Interviewer: The target is a bacterial histidine triad (HIT) family protein: MSAESTPTSQADCLFCRIVAGEIPATIVHETPNTTAFRDIDPQAPTHVLVVPKRHVPTLAELADVSPEELAEVVRAAGEVARMEGLERGYRAVYNTGPDAQQSVFHAHVHVVGGRPMTWPPG

The starting nanobody, numbered sequentially along its chain, is: EVQLVESGGGVVQPGGSLRLSCAASGFAVSSSLMAWYRQAAGIERELIASIDKFGITTYVDSVKGRFTISRDNSENTMYLQMNSLRAEDTGLYYCARVTWSGDASIYWGQGTLVTVSS

Computed backbone of the complex, before any changes:
């Protein structure tokens, strides 16, 4: 292993601070290793961010660190969709890097729904 | 260009009340996640109350039932009504605007001092 540890939290990360309760957010779902909260600028009738409590920059890196926590994020996104009544479907998006407009480097999944989603995706 | 100016702090007896104001310019309080933080000597700033653009409020347990966050959108001003003040409420009170778009940032006011002493 070239890297022995990934920080479990980072003091200047917005989403780490939301997980810690230092920055306000409307929490809609929690599991042992995830927190789900509403986006403050929703782009759909439902727009929820599902984040691991562990600080990793991308979902792909979460998969390398803990497949169990990745699965928990994916399951939590599905539970959020169920709780929000998205029976006709939803879009789960994670952005990686500048071309994807990633602005917070703490892995997060956007759960968007409550309207027909458009194609192409971007 | 974003500015937040707190006022209304002062010296008050335990059990007393104060109302803090946060006058905002450069953005609309009605479209923002706004919060009050406080900082006691030797302690990091702590979130105490928030109000989002839908009017949903949150409070930490230590102030719940005693403090009320509100806003007046026509005056572009946020308020904190503080009742039943205790010595441990002494500190510098900051208003804040939280954004997540682009560069995640917190915009801070300069703070207003609240001193609760007998």

All structures and binding outcomes here are computed predictions, not measurements.

Changing the binder's serine 50 to threonine and threonine 58 to arginine would impair recognition. True?

Designer: True, predicted recognition is impaired, so the starting design remains the parent. Ser50 in CDR2 rests against target Pro24, while Thr58 has no steady contact. The candidate cannot be placed reliably on the target, and the two edits' effects cannot be separated.

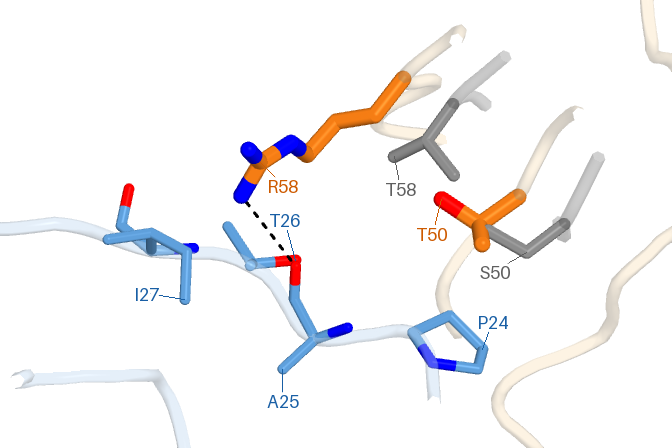
Serine 50 to threonine and threonine 58 to arginine, with old side chains gray, new ones orange, and target Pro24, Ala25, Thr26 and Ile27 blue. Here and below, any dashes link polar atoms that lie close in one sampled model; a bond that most other predictions lack is treated as absent in the text.

Interviewer: Does changing leucine 33 to asparagine and alanine 104 to isoleucine reduce the binder's hold?

Designer: Yes, the predicted hold is greatly reduced. Leu33 in CDR1 lies against target Pro24, and Ala104 in CDR3 against target Leu14. With both changed, no dependable binding arrangement emerges. Either added polarity or added bulk could disturb these nonpolar contacts.

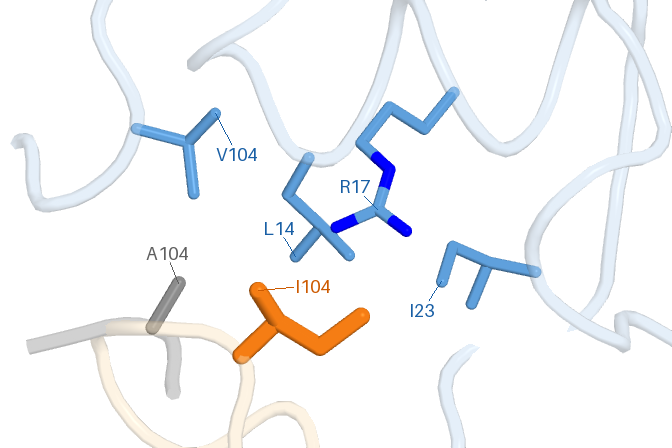
Alanine 104 to isoleucine, with target Leu14, Arg17, Ile23 and Val104.

Interviewer: If we change serine 50 to glycine, do we lose affinity?

Designer: No, we gain predicted affinity, and this becomes the parent. Gly50 only grazes target Pro24, but binder Ala35 now meets that proline and Val98 reaches target Ile23. Binder Trp100 exchanges target Leu14 for Phe15. Removing the side chain may let the surrounding surface settle closer.

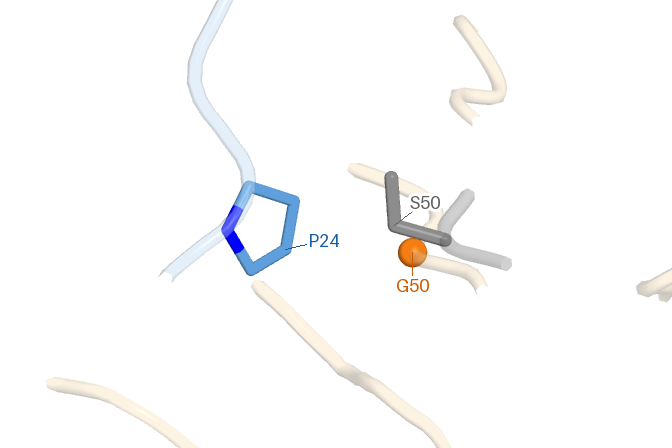
Serine 50 to glycine, with target Pro24.

Interviewer: Tryptophan 100 to leucine would impair recognition. True?

Designer: True, predicted recognition suffers badly. This CDR3 tryptophan nestles among target Phe15, Ile18, Phe37, Asp39, Ile40 and Leu49, and its backbone hydrogen-bonds to target Ser103. With leucine, the binder's placement becomes uncertain. Leucine is hydrophobic too, but probably too small to fill the space the broad indole ring occupies.

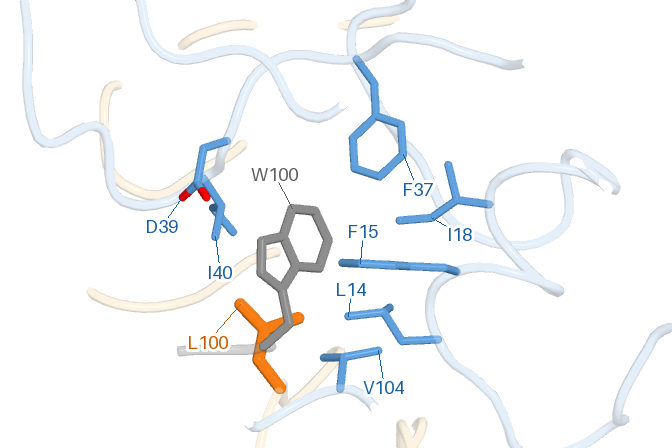
Tryptophan 100 to leucine, with target residues including Phe15, Ile18, Phe37 and Ile40.

Interviewer: Does lysine 53 to tyrosine loosen the hold?

Designer: No, the modelled hold is about the same, and the parent keeps lysine. This CDR2 position trades a salt bridge to target Asp41 for packing against target Pro42, while Trp100 loses contact with target Asp39. The ring's packing may roughly repay the lost charge pair.

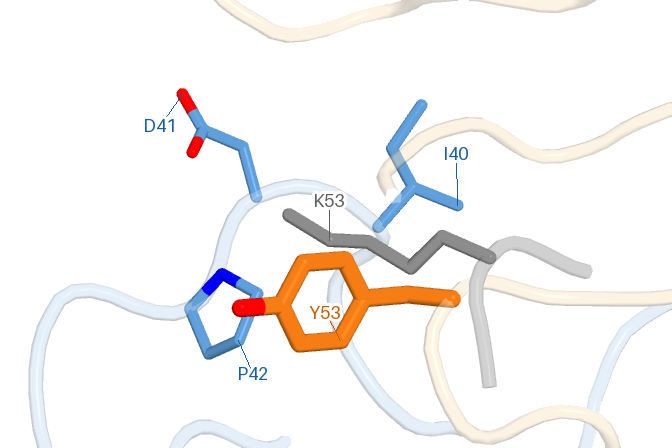
Lysine 53 to tyrosine, with target Ile40, Asp41 and Pro42.

Interviewer: If we change glycine 102 to glutamine, does affinity fall?

Designer: No, computed affinity rises, and Gln102 joins the parent. Both residues merely brush target Ser103, but the CDR3 neighbour Ser101 gains a backbone hydrogen bond to that serine. Replacing flexible glycine may favor a loop shape that supports this bond.

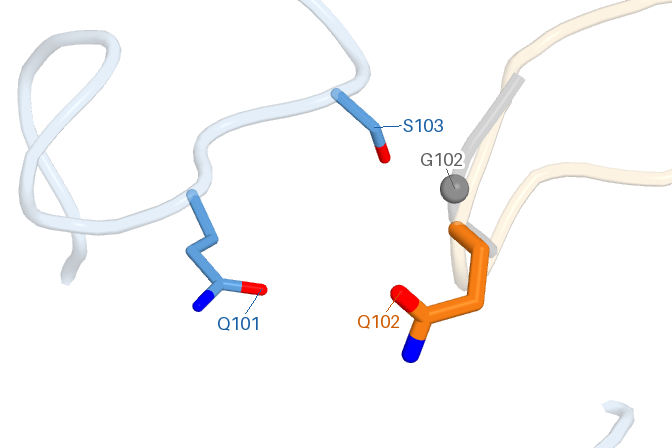
Glycine 102 to glutamine, with target Gln101 and Ser103.

Interviewer: Glycine 50 to leucine would impair recognition. True?

Designer: True, and the predicted loss is large. Gly50 sits just within reach of target Pro24, and the leucine candidate finds no convincing fit. A bulky side chain probably takes up room the proline needs.

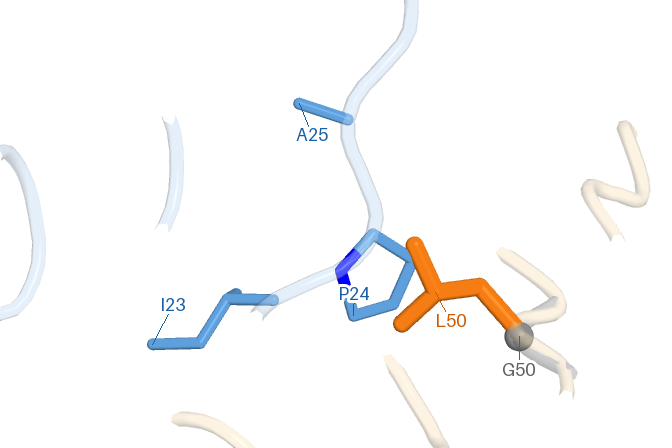
Glycine 50 to leucine, overlaid on the parent's pose beside target Ile23, Pro24 and Ala25.

Interviewer: Does alanine 28 to threonine weaken the hold?

Designer: No, the predicted hold is essentially unaffected, and the parent stays as it is. Neither residue at this CDR1 position makes lasting contact with the target, which fits the lack of effect.

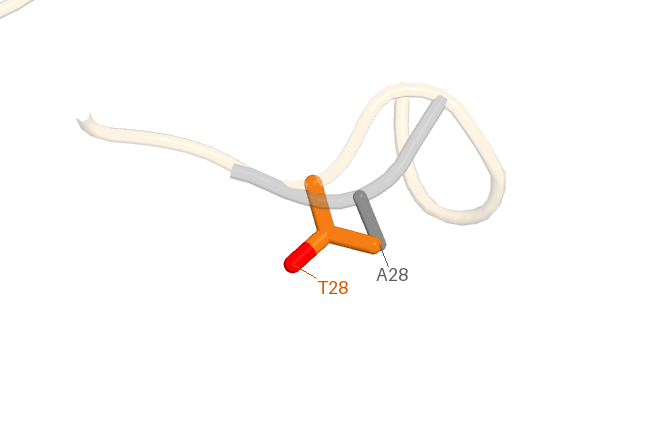
Alanine 28 to threonine, with no target residue close enough to draw.

Interviewer: With glycine 50 to glutamate, do we lose affinity?

Designer: Yes, predicted affinity falls sharply. Glycine's light touch on target Pro24 gives way to a poorly defined complex. Burying a charge could be costly, but uncharged leucine also fares badly, so size is the simpler shared explanation.

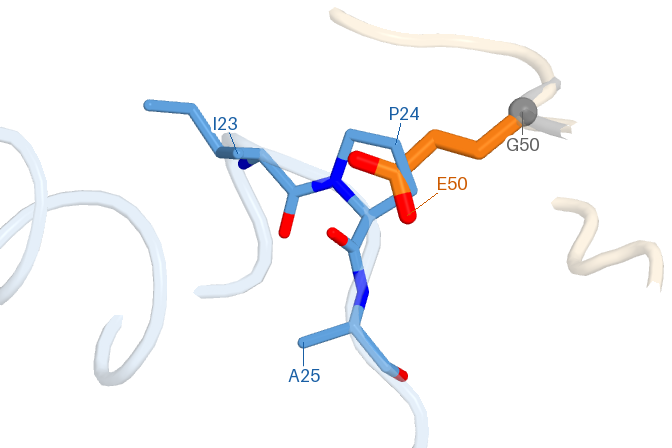
Glycine 50 to glutamate, overlaid on the parent's pose beside target Ile23, Pro24 and Ala25.

Interviewer: Valine 98 to isoleucine with alanine 104 to isoleucine would impair recognition. True?

Designer: True, modelled recognition declines. Position 98 adds target Pro24 to its Ile23 contact, and position 104 goes from glancing contacts to packing against target Leu14, Arg17 and Ile23. But the binder shifts, and Trp100 loses target Phe15, Phe37 and Leu49 while gaining Leu14. The extra CDR3 bulk may cost the tryptophan its deeper seat.

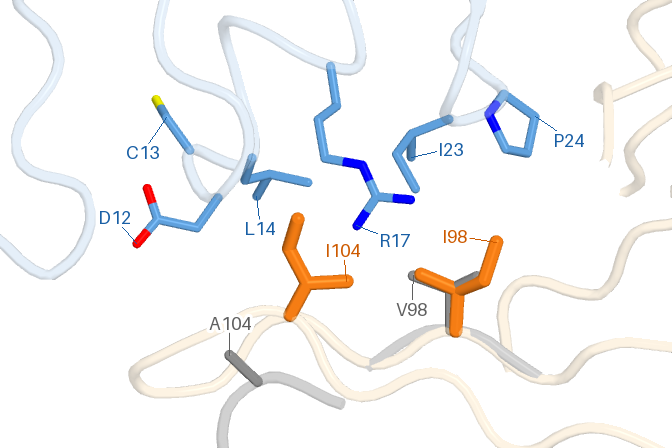
Valine 98 to isoleucine and alanine 104 to isoleucine, with the parent overlaid on the new pose near target Leu14, Arg17, Ile23 and Pro24.

Interviewer: Do isoleucine 56 to serine and serine 101 to lysine reduce the hold?

Designer: Yes, the expected hold is reduced. Position 56 in CDR2 skims target Thr26 either way. Lys101 keeps the backbone bond to target Ser103 but replaces serine's hydrogen bond to target Asp39 with a salt bridge to Asp41. That may be a poor trade, though neither edit is isolated.

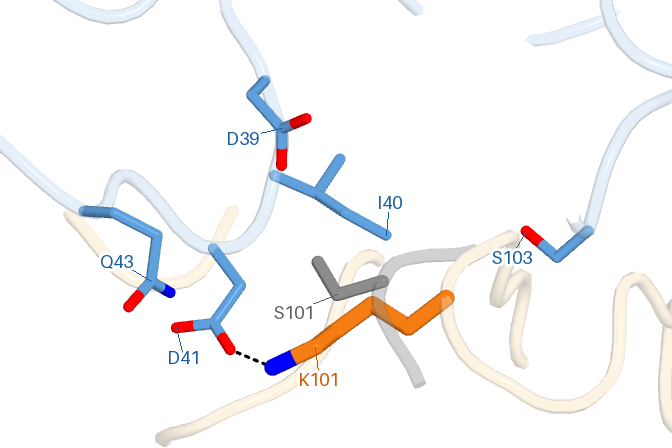
Serine 101 to lysine, with target residues including Asp39, Asp41 and Ser103.

Interviewer: If we combine lysine 53 to tyrosine with alanine 104 to tryptophan, do we lose affinity?

Designer: Yes, computed affinity drops steeply. Tyr53 gives up the salt bridge, packs against target Ile40 and Pro42, and hydrogen-bonds to the Ile40 backbone. Trp104 reaches target Leu14, Arg17 and Ile23 and bonds to the Asp12 backbone. However, binder Trp100 and Ser101 both lose their backbone bonds to target Ser103. Since Tyr53 alone is neutral in an earlier parent, Trp104 displacing CDR3 is the likelier cause.

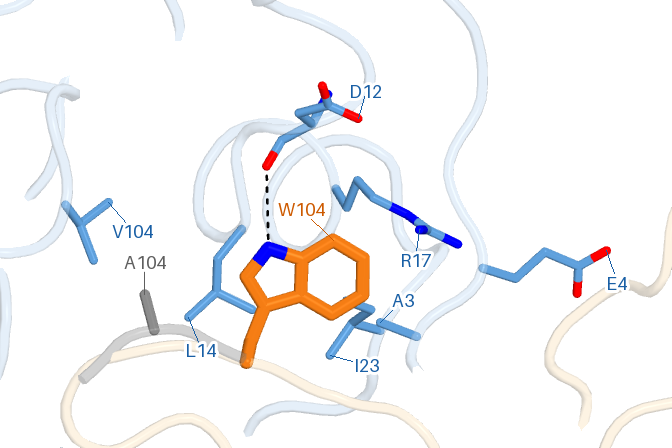
Alanine 104 to tryptophan, with target residues including Asp12, Leu14, Arg17 and Ile23.

Interviewer: Leucine 33 to aspartate with glycine 50 to leucine would impair recognition. True?

Designer: True, predicted recognition is severely impaired. In the parent, Leu33 covers target Pro24 and Ile40, with Gly50 beside that proline. The candidate has no reliable placement. Aspartate seems ill suited to this nonpolar patch, but Leu50 alone already causes a large loss.

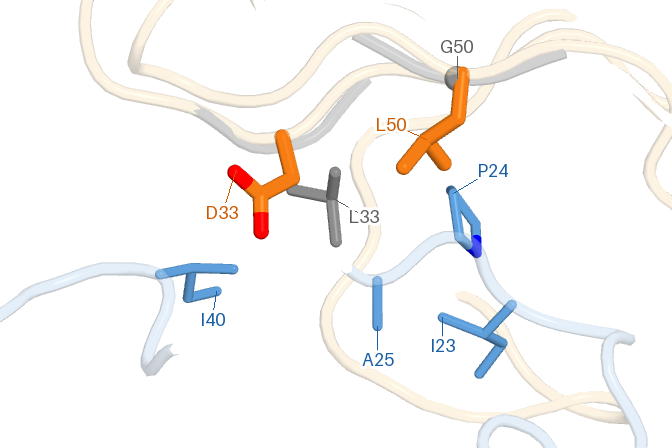
Leucine 33 to aspartate and glycine 50 to leucine, overlaid on the parent's pose near target Ile23, Pro24, Ala25 and Ile40.

Interviewer: Do isoleucine 56 to leucine and serine 101 to glutamine loosen the hold?

Designer: Yes, the modelled hold weakens. Position 56 still only grazes target Thr26. Gln101 leans on target Asp41 and, like lysine, forfeits the hydrogen bond to target Asp39. That repetition suggests short serine fits better, although both candidates also alter position 56.

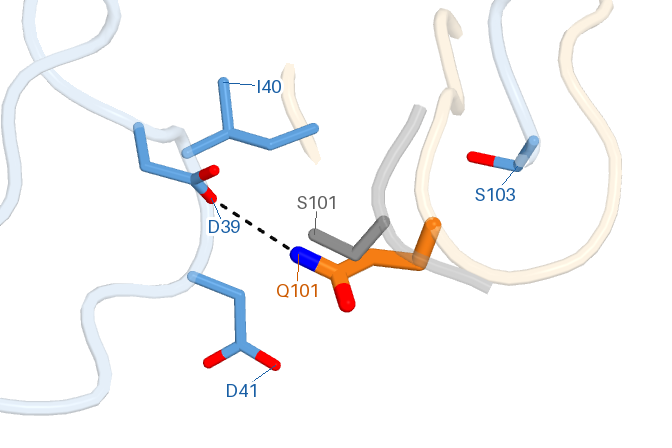
Serine 101 to glutamine, with target Asp39, Ile40, Asp41 and Ser103.

Interviewer: If we change alanine 104 to leucine and isoleucine 106 to valine, does affinity fall?

Designer: Yes, predicted affinity falls. Leu104 makes fuller contact than alanine, against target Leu14 and Ile23, but shortening residue 106 removes its contact with target Leu14. The binder moves, and Trp100 loses target Phe15. Either CDR3 edit could be responsible.

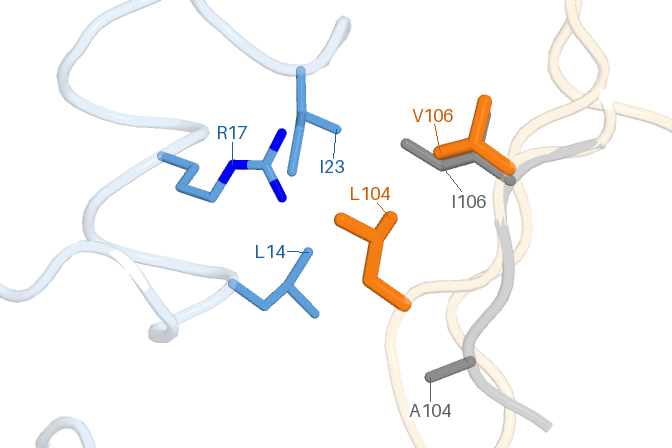
Alanine 104 to leucine and isoleucine 106 to valine, with the parent overlaid on the new pose near target Leu14, Arg17 and Ile23.

Interviewer: Alanine 28 to threonine with aspartate 103 to proline would impair recognition. True?

Designer: Not true; predicted recognition improves, and both edits enter the parent. Binder Asp103 only brushes target Ser103, whereas Pro103 rests against target Asp12. The binder shifts, bringing Ile56 and Thr58 onto target Thr26 and Val98 onto target Pro24, though some contacts go, including Trp100's with target Phe15. Thr28 still has no steady contact and is neutral alone, so proline probably drives the gain, perhaps by stiffening CDR3 or removing a negative charge near target Asp12.

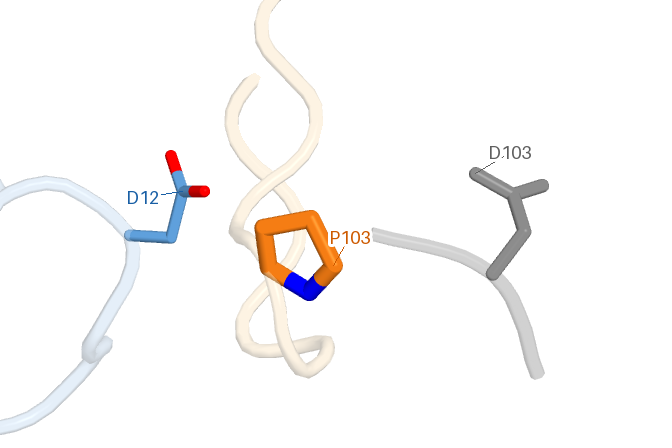
Aspartate 103 to proline, with the earlier binder overlaid on the new pose beside target Asp12.

Interviewer: Does threonine 58 to tyrosine reduce the hold?

Designer: Yes, the computed hold is reduced. Thr58 sits against target Thr26, whereas tyrosine loses that contact and scarcely reaches target Ala25. The compact side chain appears to suit this stretch of target loop better than a long ring.

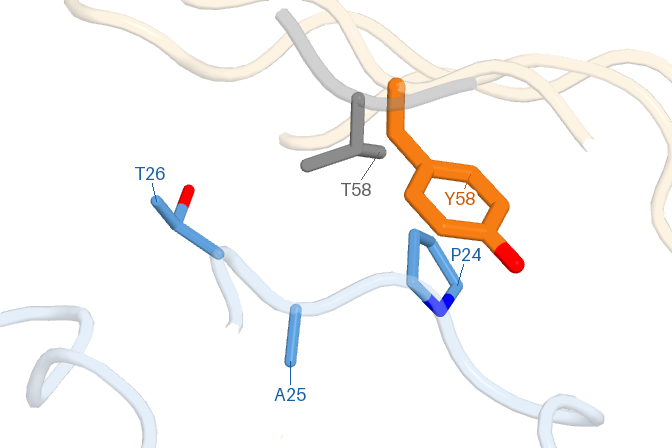
Threonine 58 to tyrosine, with target Pro24, Ala25 and Thr26.

Interviewer: With valine 98 to tyrosine, do we lose affinity?

Designer: Yes, predicted affinity falls a long way. Val98 fits against target Ile23 and Pro24, and with tyrosine no trustworthy arrangement emerges. The ring is probably too large for that space.

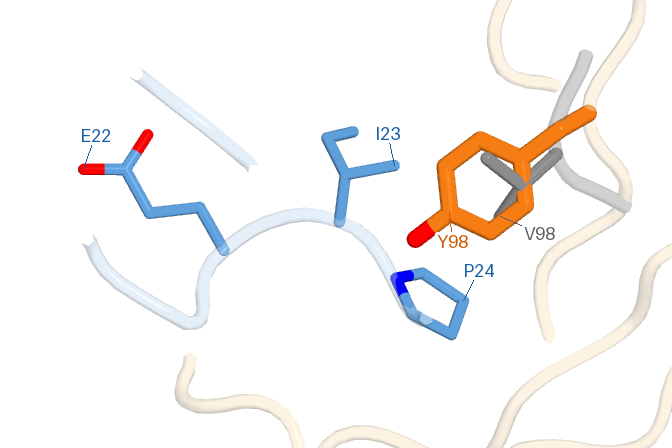
Valine 98 to tyrosine, overlaid on the parent's pose beside target Glu22, Ile23 and Pro24.

Interviewer: Which candidate comes out best overall?

Designer: The one carrying alanine 28 to threonine, serine 50 to glycine, glycine 102 to glutamine and aspartate 103 to proline. Its predicted binding is far better than the start's, and its interface is modelled with confidence.

Its sequence is: EVQLVESGGGVVQPGGSLRLSCAASGFTVSSSLMAWYRQAAGIERELIAGIDKFGITTYVDSVKGRFTISRDNSENTMYLQMNSLRAEDTGLYYCARVTWSQPASIYWGQGTLVTVSS

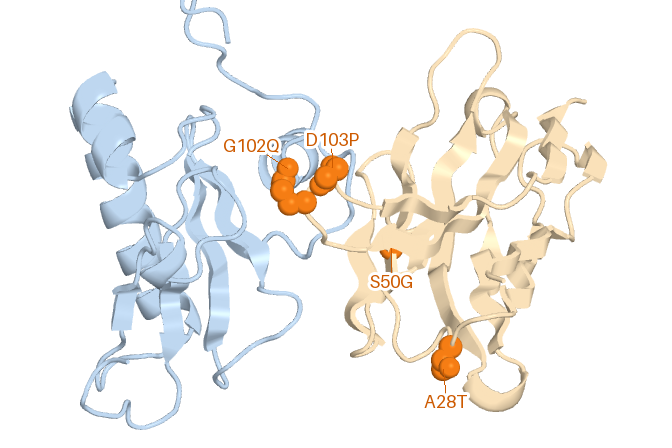
The whole final complex, with the target pale blue, the binder pale orange and side chains that differ from the start as orange spheres.

Interviewer: What does this target want from a binder?

Designer: The predictions favor a large aromatic anchor at binder position 100. In the best design, that tryptophan contacts target Leu14, Ile18, Ala25, Phe37, Asp39 and Ile40 and hydrogen-bonds to the Pro24 backbone. They also favor a close nonpolar cradle for target Ile23 and Pro24, formed by binder Leu33, Leu47, Val98, Ala104 and Ile106, with Gly50 leaving room and framework Tyr37 bonding to the backbone of target Glu22.

In CDR3, the favored run is a short serine at 101, a polar glutamine at 102, which ends up bonding to the backbone of target Asp12 and Leu14, and a rigid proline at 103. In CDR2, branched Ile56 and Thr58 meet target Thr26, aromatic Phe54 meets target Pro42, and Lys53 pairs with target Asp41, though tyrosine is tolerated there as a single edit.

The predictions argue against shrinking binder Trp100 or putting bulky residues at 50, 58 and 98. Larger residues at 101 and 104 and polar ones at 33 also look unfavorable, though only paired edits support this. Extra contacts from a bigger side chain seem to help little when they disturb those the binder already makes.